# Fitting a nanobody to a bacterial PqqD family protein

The surface this nanobody covers on its target, a bacterial PqqD family protein, spans several strands, their adjoining loops and neighbouring helices. It mixes hydrophobic side chains, exposed backbone and acidic residues.

Target: MKAQEAVVFTDLDDGSAVLLHLDNKFYYSLNESGSFMWQLIEKNDGAMSKEKLVEALCEQFDVSPDQAQSDVSEFIEDLTREGLISVKSDS

Starting nanobody: QVQLQESGGGLVQAGGSLRLSCAASGRIDDNFAMGWFRQAPGKEREFVAAIRWSGDSTNYADSVKGRFTISRDNAKNTVYLQMNSLKPEDTAVYYCAALEFRSSSLGKAYWGQGTQVTVSS

The two are predicted to dock like this:
């Protein structure tokens, strides 16, 4: 999955962040886990997967694997719906 | 649902000061931050400043640090941006935003209509 070029990330320095979608002008808030996952997606330039996000989330936060998988799936669905990322699969 | 009303924009000479206000209607609680973004003609909208409602934590863009101060008045549900030592490059439409942080990793923000700030040399 790859972060869209028209999206600007702003760190708020308290663990949270803001995304601005330059094309539609919507702002999105990222809580601490959302900011962490977004930065991994952006840093890895299309190489990040759901499985890797689940592993990273479990390592960084106090969450069970089942909770992490649910949170990651919800996050990716939300990002895709809002046009903030692109996902390679069409199936 | 949060609605935002900006005020205080206008024309000011370089080196001058201006204070922006943003009043929120609706519920603002500890799960929010409020802040300001700006967009100059022909440029992308950029972050200016934000303040957390819970702890008065503030953040500023590097281009405005030391010149701008964000503050809040909880009783009035209002955030302020004090802009000092204004420069022509500060000319932009300034947008207030309310940023709601919930258990979901991605939340939506609310924004106002914008207020014009023009700094002449």
């Amino acid at each position: 999955m790859k972060a869209q070029e028209a999206v600007v990330f702003t760190d708020l320095d308290d663990g949270s962040a803001v995304l601005l979608h330059l094309d539609n002008k919507f702002y999105y808030s990222l809580n601490e886990s959302g900011s962490f996952m977004w930065q991994l997606i952006e840093k890895n330039d299309g190489a990040m997967s759901k499985e890797k996000l689940v592993e990273a989330l479990c390592e960084q936060f106090d969450v069970s694997p089942d909770q992490a998988q649910s949170d990651v799936s919800e996050f990716i669905e939300d990002l895709t719906r809002e046009g903030l990322i692109s996902v390679k699969s069409d199936s | 649902q949060v609605q935002l009303q900006e005020s205080g924009g206008g024309l000011v000479q370089a080196g001058g000061s201006l204070r922006l206000s943003c009043a929120a209607s609706g519920r603002i609680d500890d799960n929010f931050a409020m802040g300001w973004f700006r967009q100059a003609p022909g440029k992308e909208r950029e972050f200016v400043a934000a303040i957390r409602w819970s702890g008065d934590s503030t953040n500023y863009a590097d281009s405005v640090k030391g010149r701008f101060t964000i503050s809040r008045d909880n009783a009035k549900n209002t955030v302020y941006l004090q802009m000092n030592s204004l420069k022509p490059e500060d000319t932009a439409v300034y947008y207030c935003a309310a940023l709601e942080f919930r258990s979901s990793s991605l939340g939506k923000a609310y924004w106002g209509q914008g207020t014009q700030v023009t700094v002449s040399s």

All structures and outcomes here are model predictions, untested by experiment. Numbering is sequential along each chain. Every change is to the nanobody, and each variant is compared with the baseline, the best design so far.

## Gly55→Ser and Ala109→Ile

Problem: Gly55 in CDR2 has no steady target contact. Ala109 in CDR3 rests on target Tyr27 and hydrogen-bonds to it through the backbone. Is this variant an improvement?

Solution: No, it is predicted to be on par, so the baseline stays. Ser55 makes no lasting contact. Ile109 reaches target Val18, Tyr27, Tyr28 and Ser29, but losing the backbone bond and some framework packing may offset that.

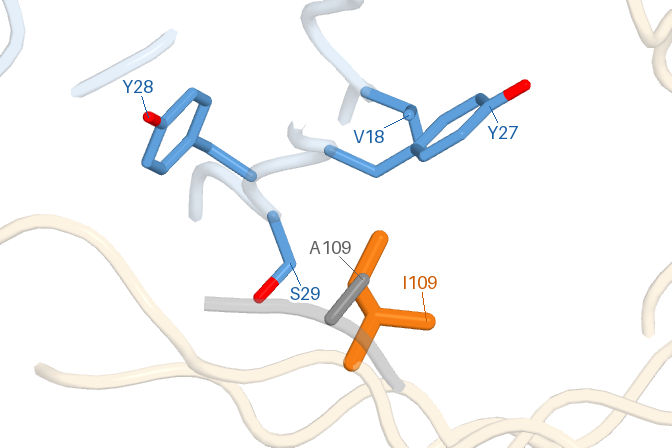
Ala109→Ile beside target Val18 and Tyr27 to Ser29, with the old side chain gray, the new one orange and the target blue. The close-ups each come from a single predicted structure, whose polar contacts are dashed; the text follows the consensus of the predictions, so the two can differ.

## Phe101→Ser

Problem: Phe101 in CDR3 lies against target Ser16, Ser29 and Leu30. Does Phe101→Ser gain or lose affinity?

Solution: It loses a great deal of predicted affinity, and no reliable complex emerges. Serine probably cannot replace the ring's broad, close packing.

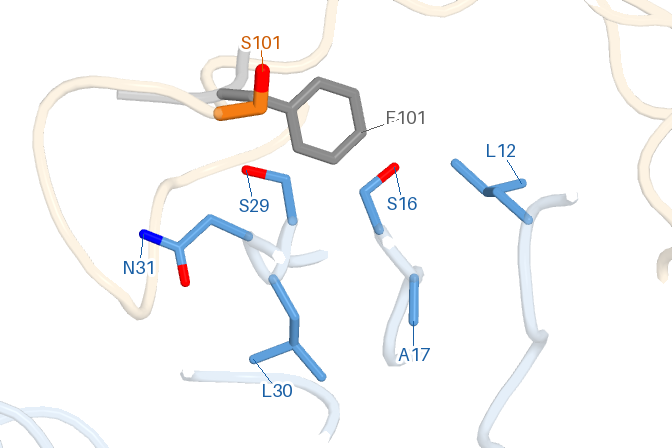
Phe101→Ser with target Ser16, Ser29 and Leu30.

## Ser105→Gly

Problem: Ser105 in CDR3 shares a backbone hydrogen bond with target Asn31, bonds to target Ser33 and touches Phe75. Does Ser105→Gly improve affinity?

Solution: Yes, predicted affinity improves, and this becomes the baseline. Glycine keeps only the Asn31 bond, but Phe101 now touches target Asn31 and Ser104 meets target Glu74. Removing the side chain may let the loop settle more comfortably.

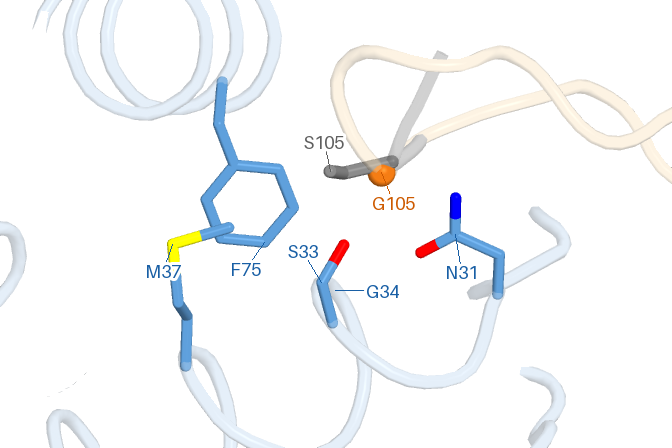
Ser105→Gly with target Asn31, Ser33 and Phe75.

## Phe101→Leu, Gly105→Ser and Leu106→Phe

Problem: Phe101 covers target Ser16 and Ser29 to Asn31, and Gly105 bonds to Asn31. Leu106 nestles among target Tyr28, Phe75, Asp78, Leu79 and Leu84. Is this combination favourable or unfavourable?

Solution: Strongly unfavourable in the model, which cannot place the variant with confidence. Phenylalanine may overfill the leucine's pocket, though any of the changes could contribute.

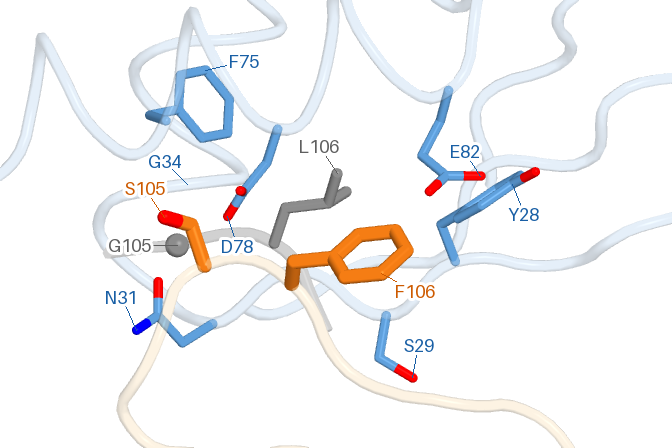
Leu106→Phe and Gly105→Ser with target Tyr28, Asn31 and Phe75.

## Phe101→Arg, Gly105→Asn and Lys108→Val

Problem: Phe101 and Gly105 both meet target Asn31, while the backbone of Lys108 bonds to target Ser29. Is this variant deleterious?

Solution: Yes, it is predicted to be severely deleterious, with no dependable binding geometry. Putting a charge in the ring's place is one plausible cause.

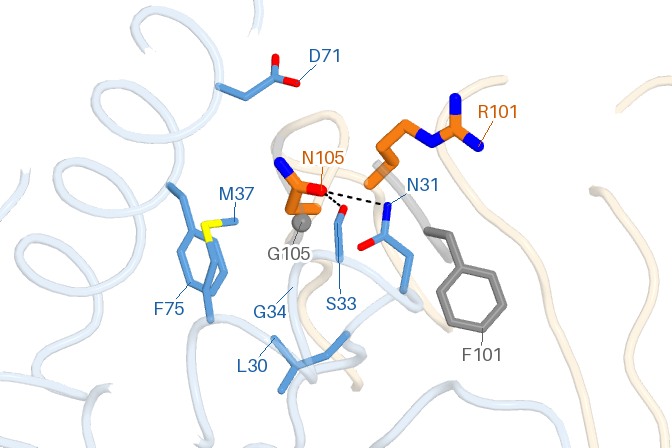
Gly105→Asn and Phe101→Arg near target Leu30, Asn31 and Phe75.

## Lys108→Ser

Problem: Lys108 in CDR3 holds target Ser29 through its backbone. Does Lys108→Ser confer improved recognition?

Solution: Yes, modelled recognition improves, and the change is kept. The backbone bond survives, and Arg102 gains salt bridges to target Glu74 and Asp78. The benefit may be indirect, with a smaller side chain letting the loop adjust.

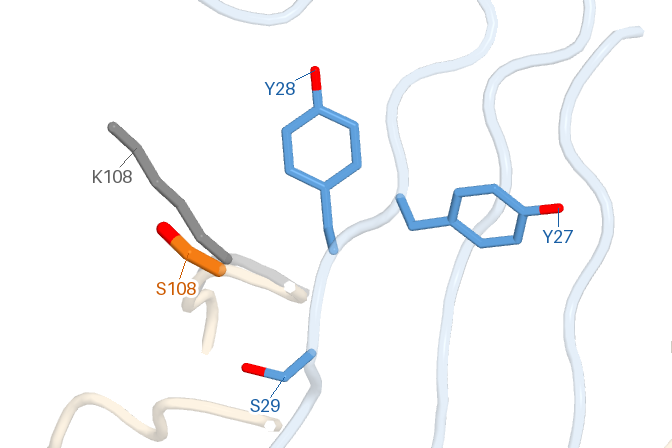
Lys108→Ser beside target Tyr27, Tyr28 and Ser29.

## Ser103→Arg and Ala109→Val

Problem: Ser103 only grazes target Asn31, Ser33 and Asp71, while Ala109 rests on target Tyr27 and Tyr28. Is this pair an improvement?

Solution: Yes, a predicted improvement, and both changes join the baseline. Arg103 forms a salt bridge with target Asp71, lies against Gln67 and bonds to Asn31 through its backbone. Val109 extends its packing to target Ser29. Charge pairing and fuller strand coverage could both help.

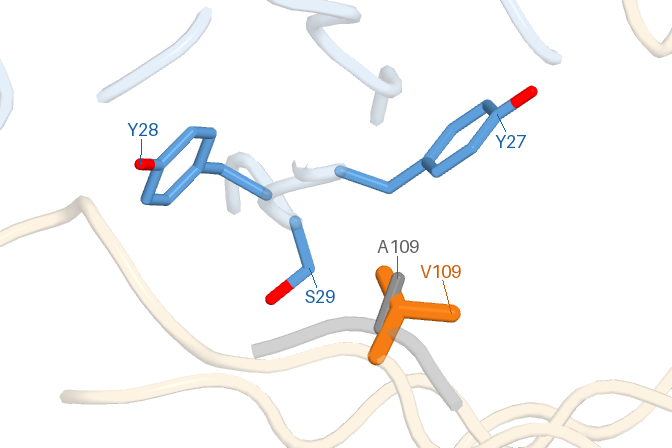
Ala109→Val against target Tyr27, Tyr28 and Ser29.

## Ala33→Ser

Problem: The nanobody's Ala33, in CDR1, has no persistent target contact. Does Ala33→Ser gain or lose affinity?

Solution: It gains predicted affinity and is carried forward. Serine makes no steady contact either, so the interface offers no explanation.

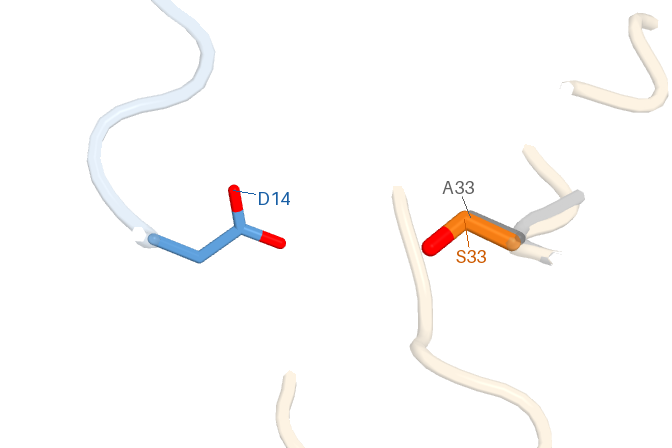
Ala33→Ser with target Asp14.

## Arg52→Tyr, Arg103→Asn and Leu106→Asn

Problem: Arg52 in CDR2 forms a salt bridge and a hydrogen bond with target Asp14. Arg103 contacts target Asn31 and Gln67, and Leu106 fills the pocket by target Phe75. Does this variant improve affinity?

Solution: No, predicted affinity drops sharply, and the docking is uncertain. Removing two positive charges and putting a polar amide in a greasy pocket could each be costly.

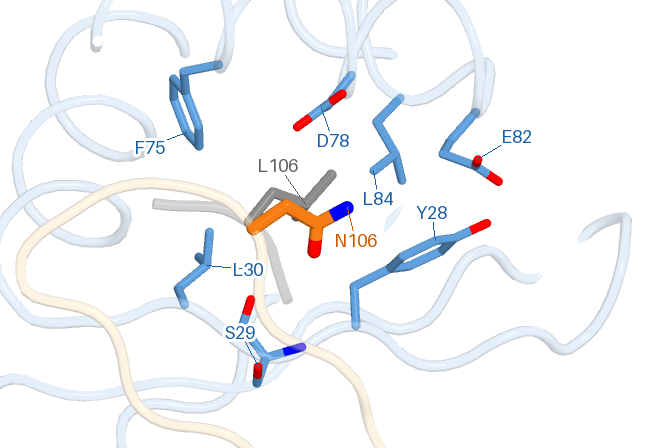
Leu106→Asn, laid onto the earlier design's pose, among target Tyr28, Phe75 and Leu84.

## Met34→Leu, Gly55→Ser and Asp56→Gly

Problem: Met34 in CDR1 and Gly55 and Asp56 in CDR2 all lack steady target contacts. Is this combination favourable or unfavourable?

Solution: Favourable by prediction, and all three enter the baseline. The replacements make no steady contacts either. Altered loop shape or one less negative charge near an acidic target might help, but the contacts cannot tell us.

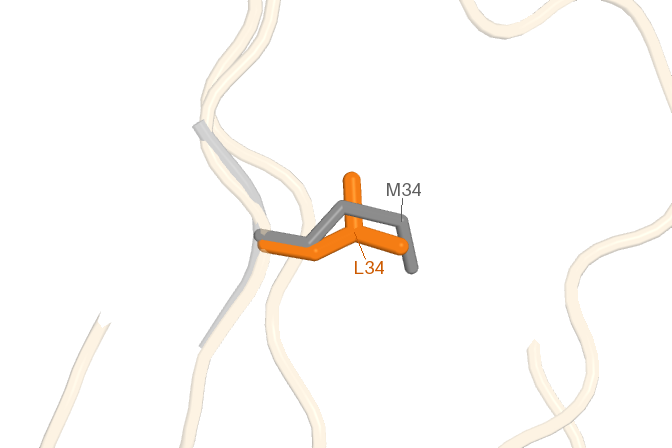
Met34→Leu, with no target residue close enough to draw.

## Glu100→Tyr

Problem: Glu100 in CDR3 bonds to target Ser29 through its backbone. Is Glu100→Tyr deleterious?

Solution: No, it is predicted to be neutral, and the baseline stands. Tyrosine keeps the same bond, suggesting that the backbone matters more here than the side chain.

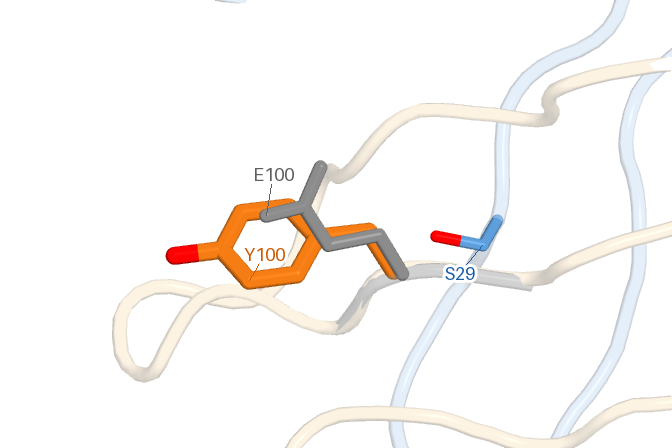
Glu100→Tyr beside target Ser29.

## Gly105→Glu

Problem: Gly105 pairs backbone to backbone with target Asn31. Does Gly105→Glu confer improved recognition?

Solution: No, modelled recognition worsens. The Asn31 bond disappears, and Leu106 loses touch with target Phe75. Glutamate lands near target Glu74 and Asp78, probably adding repulsion to the cost of a side chain here.

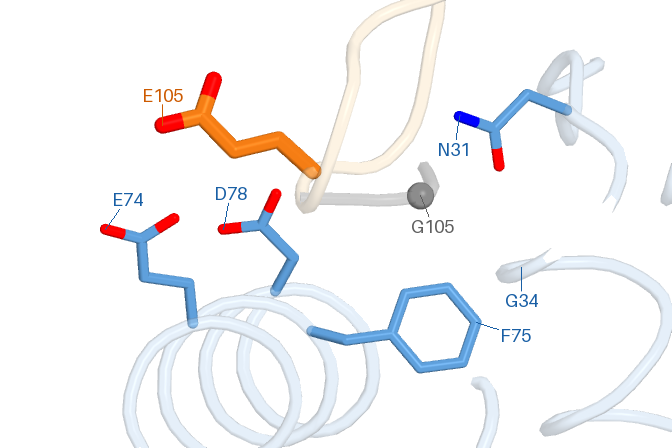
Gly105→Glu near target Asn31, Glu74 and Asp78.

## Arg102→Pro, Arg103→Met and Gly105→Ser

Problem: Arg102 and Gly105 bond to target Asn31 through their backbones, while Arg103 engages target Gln67 and Asp71. Is this variant an improvement?

Solution: No, it is a large predicted step backward. Ser105 keeps the Asn31 bond and regains target Ser33 and Phe75, but Pro102 and Met103 merely brush Asn31. Proline has no backbone hydrogen to donate and methionine cannot form a salt bridge, so both may contribute.

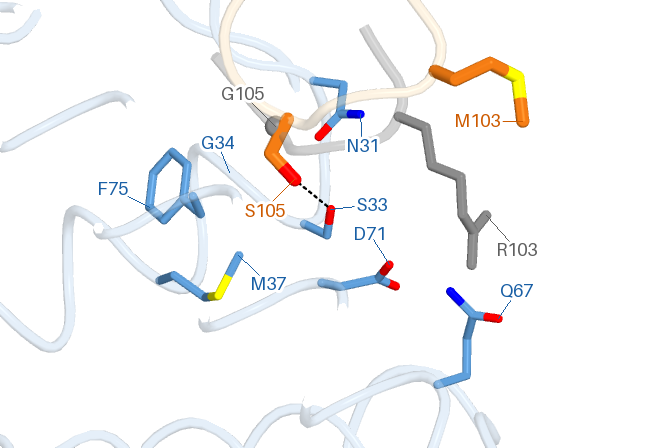
Gly105→Ser and Arg103→Met with target Asn31, Gln67, Asp71 and Phe75.

## Arg103→Phe

Problem: Arg103 hydrogen-bonds to target Gln67, lies against it and pairs with Asp71. Does Arg103→Phe gain or lose affinity?

Solution: It loses predicted affinity. Phe103 makes only a backbone bond to target Asn31, and Gly105 loses its own. This isolated change suggests that arginine's charge and hydrogen bonding matter more than bulk.

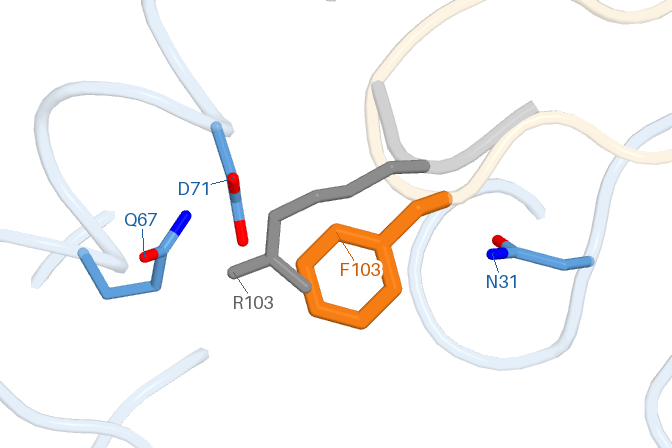
Arg103→Phe with target Asn31, Gln67 and Asp71.

## Phe101→Val, Ser104→Lys and Ser108→Gly

Problem: Phe101 spans target Ser16 and Ser29 to Asn31, Ser104 touches target Glu74, and Ser108 bonds to Ser29. Does this variant improve affinity?

Solution: No, predicted affinity falls steeply. Lys104 gains a salt bridge to target Asp71, but Val101 reaches only Asn31 and Gly108 hardly meets Ser29. The losses along the strand probably outweigh the new charge pair.

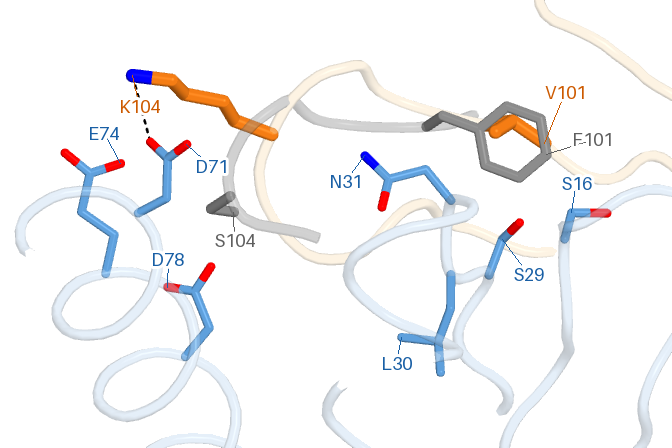
Phe101→Val and Ser104→Lys with target Ser29, Asn31 and Asp71.

## Asn59→His, Phe101→Tyr and Gly107→Ile

Problem: Asn59 in CDR2 touches target Asp14, Phe101 lies over target Ser16 and Ser29 to Asn31, and Gly107 pairs with the backbone of Ser29. Is this combination favourable or unfavourable?

Solution: Very unfavourable in the model, with no trustworthy placement. Isoleucine may obstruct the backbone pairing, or tyrosine's hydroxyl may fit poorly. The effects cannot be separated.

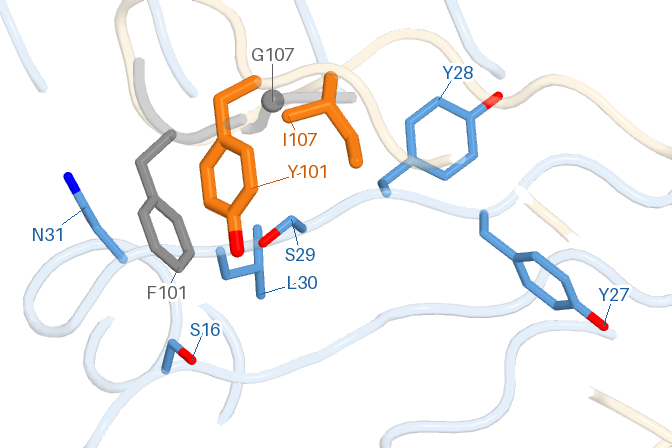
Phe101→Tyr and Gly107→Ile near target Ser16 and Tyr27 to Asn31.

## What this target wants

The best design carries Ala33→Ser, Met34→Leu, Gly55→Ser, Asp56→Gly, Ser103→Arg, Ser105→Gly, Lys108→Ser and Ala109→Val. It is predicted to bind far better than the starting nanobody, with a confidently modelled interface.

Final nanobody: QVQLQESGGGLVQAGGSLRLSCAASGRIDDNFSLGWFRQAPGKEREFVAAIRWSSGSTNYADSVKGRFTISRDNAKNTVYLQMNSLKPEDTAVYYCAALEFRRSGLGSVYWGQGTQVTVSS

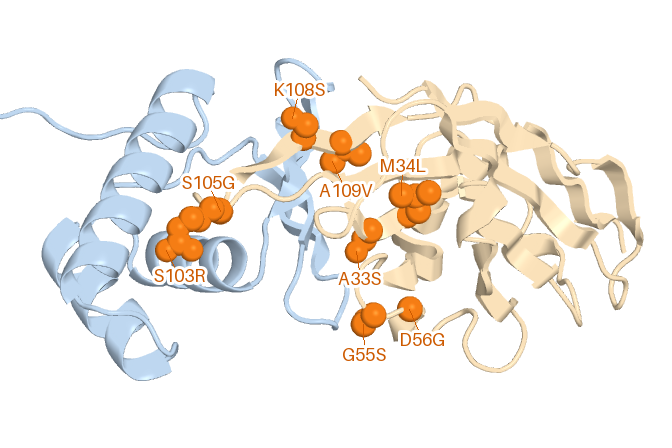
The final complex, with the target pale blue, the nanobody pale orange and the changed side chains as orange spheres.

The predictions favour a CDR3 whose backbone grips target Ser29, through positions 100, 107 and 108, and target Asn31, through 102 and 105. Glycine suits 105, serine suits 108, and 100 accepts either glutamate or tyrosine.

Around that grip, they favour Phe101 over target Ser16 and Ser29 to Asn31, and Leu106 in the pocket lined by target Tyr28, Phe75, Leu79 and Leu84. Every variant replacing either fares far worse, although only Phe101→Ser was tried alone. Hydrophobic Leu99, Val109 and framework Phe37 and Trp111 cover the target's strands, while Arg103 and Arg52 pair with target Asp71 and Glu32.

The predictions argue against shrinking the ring at 101, putting an acid at 105 or trading Arg103 for a hydrophobic residue. Proline at 102 and bulk at 107 are also suspect, though each appears only alongside other changes.